The target was a bacterial ferredoxin: MTASKSLSRRTKPVIQALPDPCQSCLQQAEICREQARDAVRLKRFRAAFGLFTTASSLCRHVFSGKEADEPTRLRATECLRQIDIEMATYAELARTLERH

The starting antibody Fv, numbered sequentially along its heavy (H:) and light (L:) chains, was: VH: QVQLVESGGGVVQPGRSLRLSCAASGFTFSKHKMHWVRQAPGKGLEWVAVIRYFGDITYYTDSVKGRFTISRDNSKNTLYLQMNTLRAEDTAVYYCAREGPGGTGGYGPAMDVWGKGTTVTVSS VL: DIQMTQSPSSLSASVGDRVTITCRASQSIYNDLNWYQQKPGKAPKLLIYAADNLESGVPSRFSGSGSGTDFTLTISSLQPEDFATYYCQQMLMLPYTFGGGTKVEIK

Folding the sequences together gives this model.
């Protein structure tokens, strides 16, 4: 991670044994998304976009998993769509704040 | 038939500028993040920059940040790299690369299509 | 930044040999590791994505393994056309990074 400081204690959730690696990737993607939102709150937009990009990469690995079931693939697709919306929203916010 | 073709390389003096182009064909350009990767003579691959689908977000390796600008024109299926304040260490073959898969889904990210490269030489 | 260390930097092997190339990340990258082949004067070509998924059209003698920090590319029976330089790449975290490459030469 290229971030210069710890973003959140929420990066230490209780880790439970998961039935497959795809569910672990989605859990980690959700952690990265929250870290990215914390970075947005601190106006650290480059760090936030890096973290959202990492979350996207984790979601995409679900489709590389041969054992992922259909509900898990659907969750990954929805997660990717939500990340794209969040990134576009925060890119506009960053541009607006830079114009100040 | 998926193809990427770079152009605009050449020999320039330090401190000058060059603009590289990458023409894409055979796929829906606007569904893919696009990258520049360079390779100095006799050296390995170095990632340079990425641009999102509609140009809203860009990211650069530290050594080019502030000097290089990645951009795209989806109506022309073309990726660009504006290289300002060129240095000798920027001498390389520059490749454009498509990030697969396109759109919102698919297997994990990889650079699945590459152009043939265009050579930039920065020398006194 | 995530550093990618490839080993060895070069190797010589005979046709038919089993060749193993390793790649180590400076921190966990999960399965977000790609392998590329580059022949002299040519652009890189994707071989393996997400650590162990073979790209379409790539011969089955190529395989990938590993997760976390330690990854391996294996060529089960080296062929004359496999003379090339091989690069690993992480795409988990910007800036994306390549390993230094492994040149495979035929004895």
């Amino acid at each position: 991670m290229t971030a210069s400081k710890s973003l959140s204690r929420r990066t230490k959730p209780v880790i439970q044994a998961l039935p497959d690696p795809c569910q672990s990737c989605l859990q980690q993607a959700e952690i990265c998304r929250e870290q990215a939102r914390d970075a947005v709150r601190l106006k650290r937009f480059r760090a936030a976009f890096g973290l959202f990009t990492t979350a996207s990469s984790l979601c995409r690995h679900v489709f590389s998993g041969k054992e992922a079931d259909e509900p898990t693939r659907l969750r990954a697709t929805e997660c990717l769509r939500q990340i794209d919306i969040e990134m576009a929203t925060y890119a506009e916010l960053a541009r607006t704040l830079e114009r100040h | 038939q998926v193809q990427l073709v770079e152009s605009g390389g050449g020999v320039v003096q330090p401190g000058r500028s060059l603009r590289l182009s990458c023409a894409a064909s055979g796929f829906t350009f606007s569904k893919h993040k696009m990258h520049w990767v360079r390779q100095a003579p006799g050296k390995g691959l170095e990632w340079v920059a990425v641009i999102r689908y509609f140009g809203d977000i860009t990211y650069y390796t530290d050594s080019v940040k502030g000097r290089f600008t990645i951009s795209r024109d989806n109506s022309k299926n073309t990726l660009y790299l504006q290289m300002n304040t060129l240095r000798a260490e920027d001498t390389a073959v520059y490749y454009c690369a498509r990030e697969g898969p396109g759109g919102t889904g698919g297997y994990g990210p990889a650079m699945d299509v590459w152009g043939k490269g265009t050579t930039v030489t920065v020398s006194s | 930044d995530i550093q990618m260390t490839q080993s060895p930097s070069s190797l010589s092997a005979s046709v038919g040999d089993r060749v193993t190339i390793t790649c180590r990340a400076s921190q966990s990258i999960y399965n977000d590791l790609n392998w590329y082949q580059q022949k002299p004067g040519k652009a890189p070509k994707l071989l393996i994505y997400a650590a162990d998924n073979l790209e379409s059209g790539v011969p089955s003698r190529f395989s990938g393994s590993g997760s976390g920090t330690d990854f391996t590319l294996t060529i089960s029976s080296l062929q004359p056309e496999d003379f090339a330089t091989y690069y690993c790449q992480q795409m988990l975290m910007l800036p994306y990074t390549f390993g230094g490459g492994t040149k495979v030469e035929i004895k």

All structures and outcomes were computed, and none was confirmed by experiment.

## Mutant 1

Together, L:L92Y and L:L94Y were predicted to lower affinity sharply relative to the starting design. L:L92 had lain against target T54 and L58, and L:L94 against T53. The mutant could not be placed reliably, perhaps because two tyrosines crowded this helical surface.

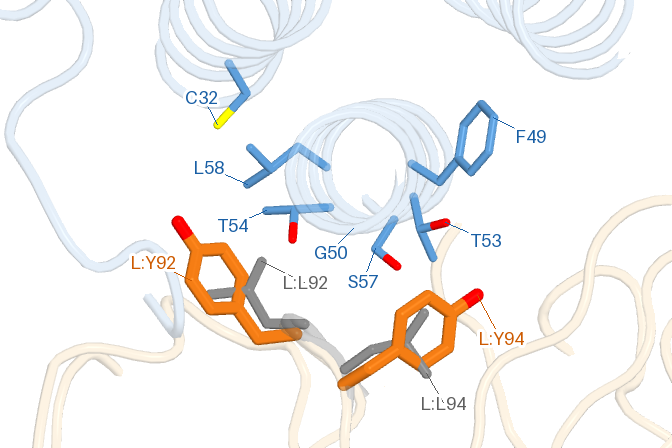
L:L92Y and L:L94Y are overlaid on the earlier pose near target T53, T54, S57 and L58, with old side chains gray, new ones orange and target residues blue. These views use one predicted model apiece and draw its polar contacts as dashes; a bond that most other predictions lack is treated as absent in the text.

## Mutant 2

The H:R52W and L:L92F variant performed better in prediction and became the running best. H:W52 kept contact with target M87 but gave up the arginine's salt bridge to D84. L:F92 covered target T54, S57 and L58, and its backbone hydrogen bond moved from T54 to S57 as the pose shifted and L:M91 lost its own bond there. Broader nonpolar contact may have helped, though neither swap was tested alone.

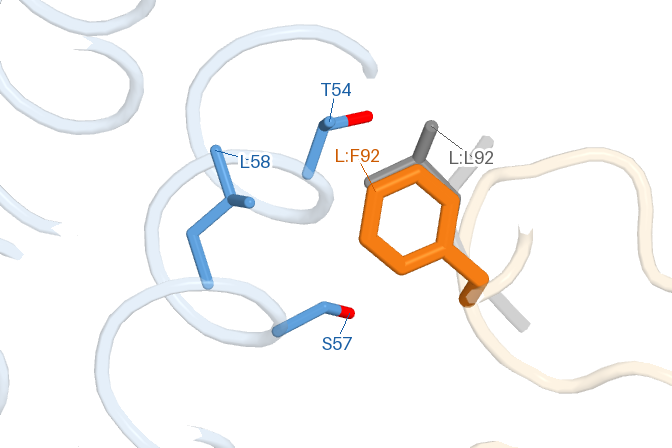
L:L92F is shown with target T54, S57 and L58.

## Mutant 3

When H:D56F was modeled, it appeared to impair binding. The aspartate had rested against target A91, whereas the phenylalanine met R95 in a shifted pose. The ring may have been too large for the original spot.

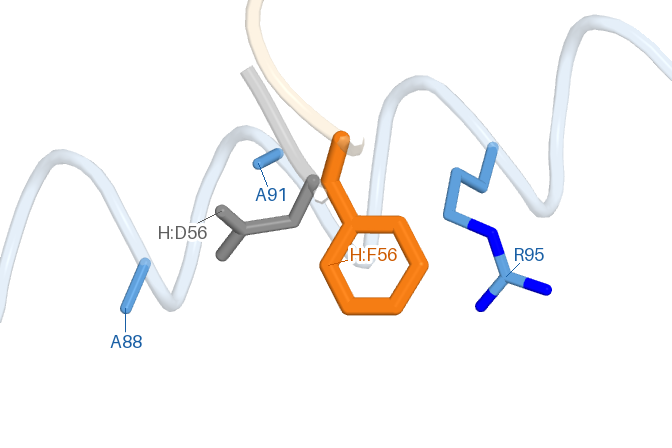
H:D56F is shown with target A88, A91 and R95.

## Mutant 4

Combining H:I57F and L:D32Q was expected to weaken binding greatly. H:I57 had nestled against a hydrophobic patch of target F49, M87 and A91, while L:D32 only grazed S57. No dependable pose emerged, and the pair alone could not show which swap was responsible.

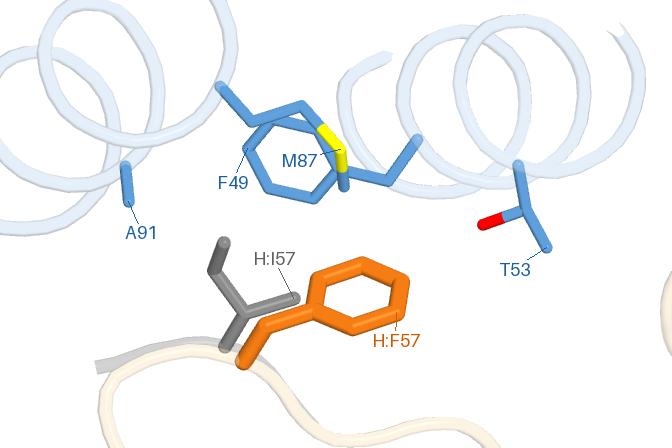
H:I57F is shown with target F49, T53, M87 and A91.

## Mutant 5

H:I57F with H:G103F lowered predicted affinity steeply. H:G103 had made no lasting contact, but H:I57 was again replaced at the hydrophobic patch, and again the placement was uncertain. That shared swap became the likelier cause.

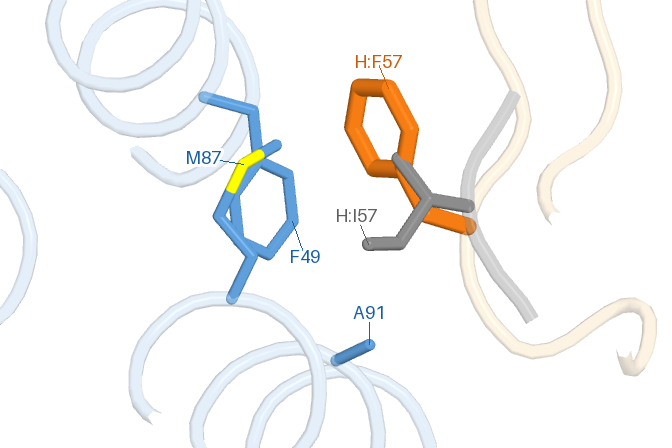
H:I57F is shown with target F49, M87 and A91.

## Mutant 6

The H:D56F and H:G103F variant was computed to perform far worse than the running best. The pose shifted, position H:56 lost target A91, and neither ring found a stable partner. The drop exceeded that of H:D56F alone, suggesting that the CDR-H3 loop tolerated the loss of this flexible glycine poorly.

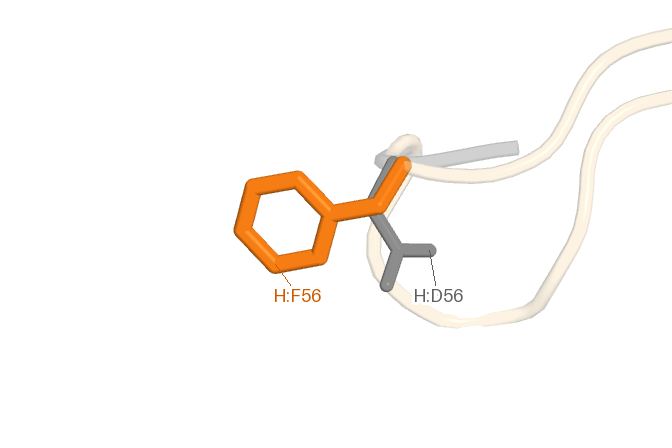
H:D56F is shown with the old binder overlaid on the new pose and no target residue near enough to draw.

## Mutant 7

Modeling H:G105Y left binding about the same, and the swap was not kept. The tyrosine reached target F63, where the glycine had held no consistent contact. The added aromatic contact brought no clear benefit.

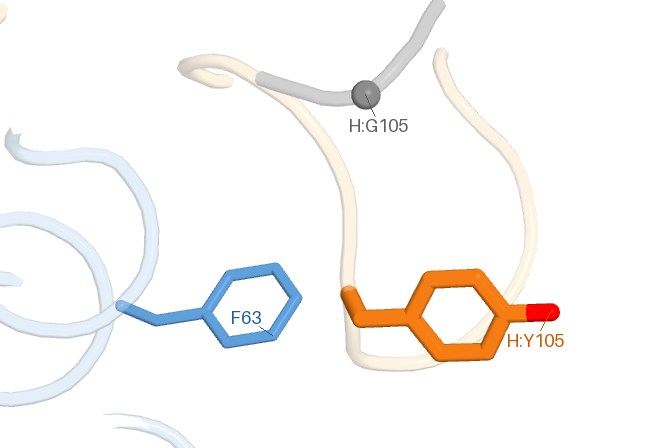
H:G105Y is shown near target F63, with the old binder overlaid on the new pose.

## Mutant 8

H:P109E plus L:F92Q was expected to weaken binding severely. The proline had leaned on target R60, and the phenylalanine on T54, S57 and L58. The antibody adopted another pose, with L:Q92 against target Y90 and H:E109 forming salt bridges to R37 and R41 near the like-charged E34. These ion pairs apparently could not replace the original interface.

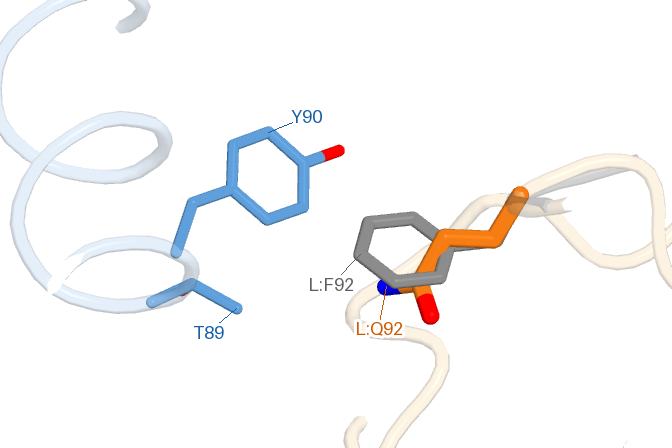
L:F92Q is shown near target T89 and Y90, with the old binder overlaid on the new pose.

## Mutant 9

H:K33D and H:I57S together cut predicted affinity drastically, leaving no credible pose. H:K33 had no persistent contact, while a small polar serine at H:57 would cover target F49, M87 and A91 poorly. The charge reversal could also have contributed.

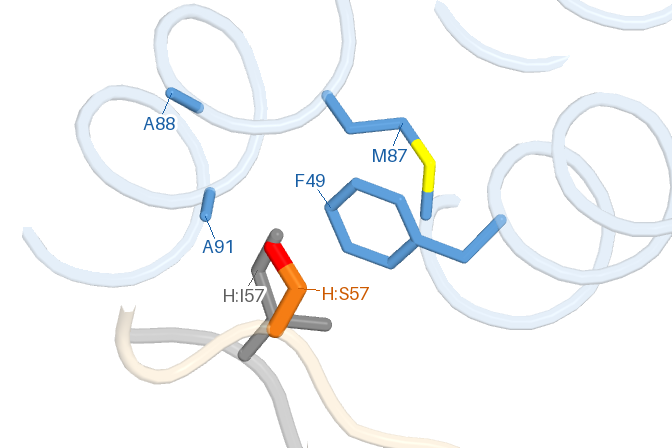
H:I57S is shown with target F49, M87, A88 and A91.

## Mutant 10

The L:D32Q and L:F92L variant performed worse than the running best in the model. L:Q32 pressed more firmly on target S57, but L:L92 left it and returned its backbone hydrogen bond to T54. L:M91 regained its bond to target S57 and H:W52 reached T53, while H:P109 lost R60 and L:Y30 lost H61. The gains seemingly did not offset the losses.

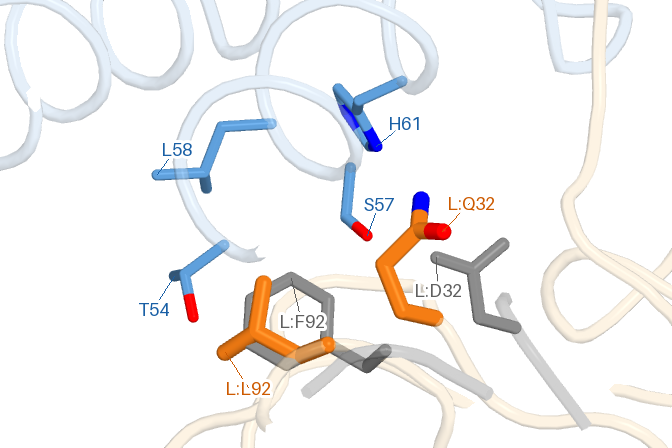
L:F92L and L:D32Q are shown with target T54, S57, L58 and H61.

## Mutant 11

Modeled alone, H:I57F appeared to impair binding severely, and no reliable complex formed. This swap was thus sufficient to explain mutants 4 and 5. Both side chains are hydrophobic, so the patch of target F49, M87 and A91 probably preferred isoleucine's compact, branched shape.

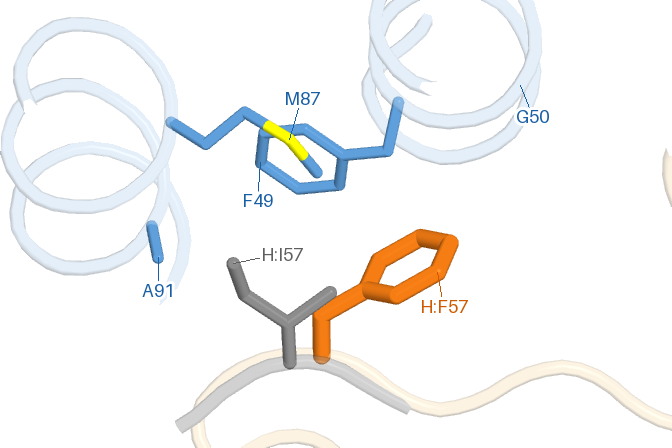
H:I57F is shown with target F49, G50, M87 and A91.

## Mutant 12

H:I57S paired with L:F92H was expected to weaken binding greatly. Polar side chains replaced the hydrophobic ones facing target F49, M87 and A91 at one site and T54, S57 and L58 at the other. The pose was unresolved, and the two effects could not be separated.

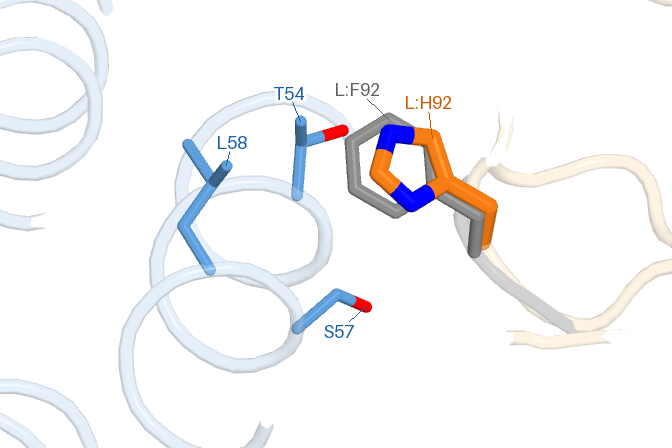
L:F92H is overlaid on the earlier pose near target T54, S57 and L58.

## Mutant 13

H:Y59W with L:Y30A brought a large fall in predicted affinity. H:Y59 had hydrogen-bonded to target R46, and L:Y30 had spanned C25, L58 and H61. In a different pose, the tryptophan met target L42 and the alanine just brushed T89. Either tyrosine, or both, may have anchored the original orientation.

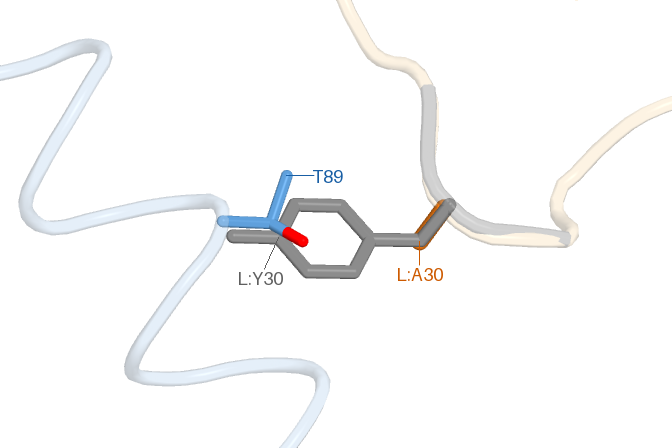
L:Y30A is shown near target T89, with the old binder overlaid on the new pose.

## Mutant 14

The L:F92M variant was predicted to perform worse than the running best. The antibody changed pose, putting the methionine against target Y90 instead of T54, S57 and L58. This single swap suggested that a flexible hydrophobic chain could not stand in for the flat ring.

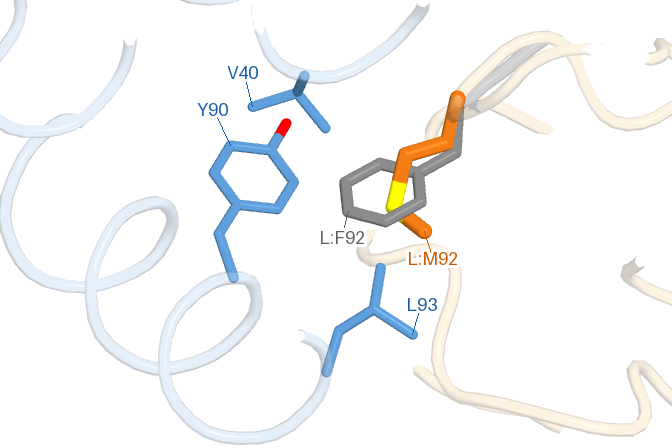
L:F92M is shown near target V40, Y90 and L93, with the old binder overlaid on the new pose.

## Mutant 15

In the model, L:Y30H and L:F92H together appeared to impair binding. Both original rings had contacted target L58, but in a new pose L:H30 met I85 and L:H92 met Y90. Smaller, more polar rings probably suited the surface around that leucine less well.

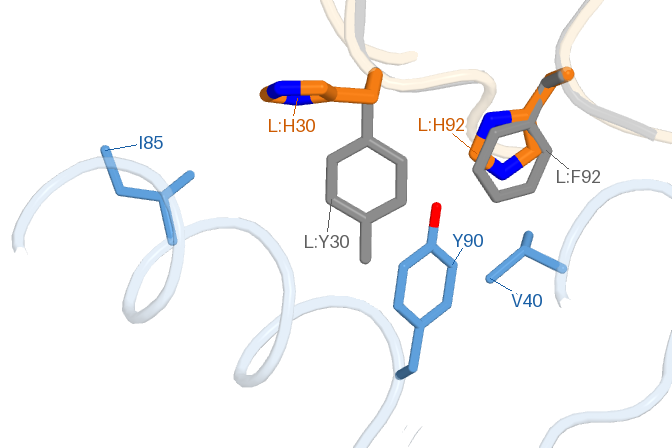
L:F92H and L:Y30H are shown near target V40, I85 and Y90, with the old binder overlaid on the new pose.

## Mutant 16

L:D32Q alone was expected to improve binding and joined the running best. The aspartate had skimmed target S57, and the longer, neutral glutamine also lightly reached R60 and H61, while H:P109 lost R60. These faint contacts did not clearly explain the gain. The result did implicate L:F92L in the decline of mutant 10.

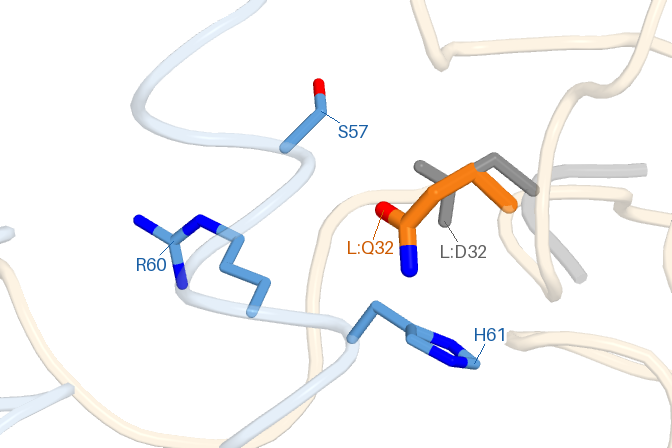
L:D32Q is shown with target S57, R60 and H61.

## Mutant 17

H:G105Y and H:G106L together raised predicted affinity and were carried forward. H:Y105 kept the glycine's backbone hydrogen bond to target R60, lay along that arginine and hydrogen-bonded to D84. H:L106 settled against target F63, which the glycine had only grazed. H:Y107 also gained target F63, H:P109 recovered R60, and L:N31 formed a backbone hydrogen bond to H61. The larger side chains plausibly filled unused space, but H:G105Y had made little difference before L:D32Q was present, so neither could be credited separately.

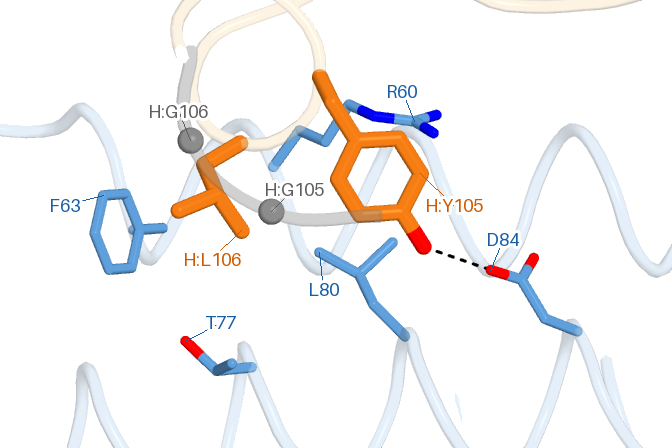
H:G106L and H:G105Y are shown with target R60, F63, T77, L80 and D84.

## Final design and target preferences

The best design carried H:R52W, H:G105Y, H:G106L, L:D32Q and L:L92F. It was predicted to bind far better than the starting design, with a confidently modeled interface.

Its sequence was: VH: QVQLVESGGGVVQPGRSLRLSCAASGFTFSKHKMHWVRQAPGKGLEWVAVIWYFGDITYYTDSVKGRFTISRDNSKNTLYLQMNTLRAEDTAVYYCAREGPGGTYLYGPAMDVWGKGTTVTVSS VL: DIQMTQSPSSLSASVGDRVTITCRASQSIYNQLNWYQQKPGKAPKLLIYAADNLESGVPSRFSGSGSGTDFTLTISSLQPEDFATYYCQQMFMLPYTFGGGTKVEIK

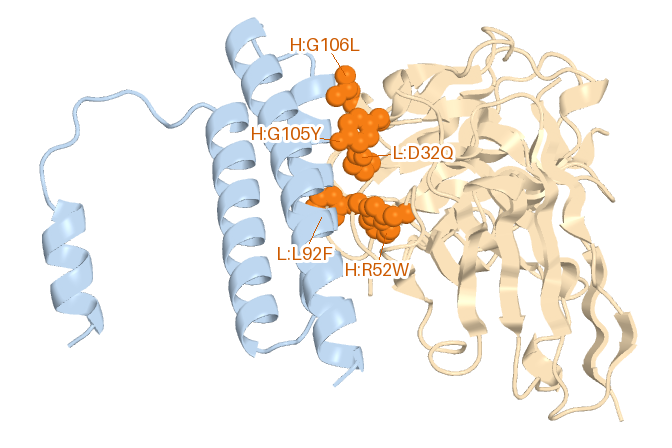
The final complex is shown with the target pale blue, the binder pale orange and the side chains changed from the start as orange spheres.

The predictions favored hydrophobic coverage of two helical patches: isoleucine at H:57 against target F49, M87 and A91, and phenylalanine at L:92 against T54, S57 and L58. Tryptophan at H:52 accompanied them at target M87. Around target R60, F63 and D84, the models favored tyrosine at H:105 paired with leucine at H:106, and near S57 and H61 they preferred glutamine to aspartate at L:32. Less certainly, since these were changed only in pairs, they supported keeping H:Y59 at target R46, L:Y30 at L58 and H61, and H:P109 at R60.

The predictions disfavored phenylalanine at H:56 or H:57, and probably at H:103, as well as methionine or leucine in place of L:F92. Every pair that put a polar side chain at H:57 or L:92 also fared worse, so both shape and hydrophobicity appeared to matter at those positions.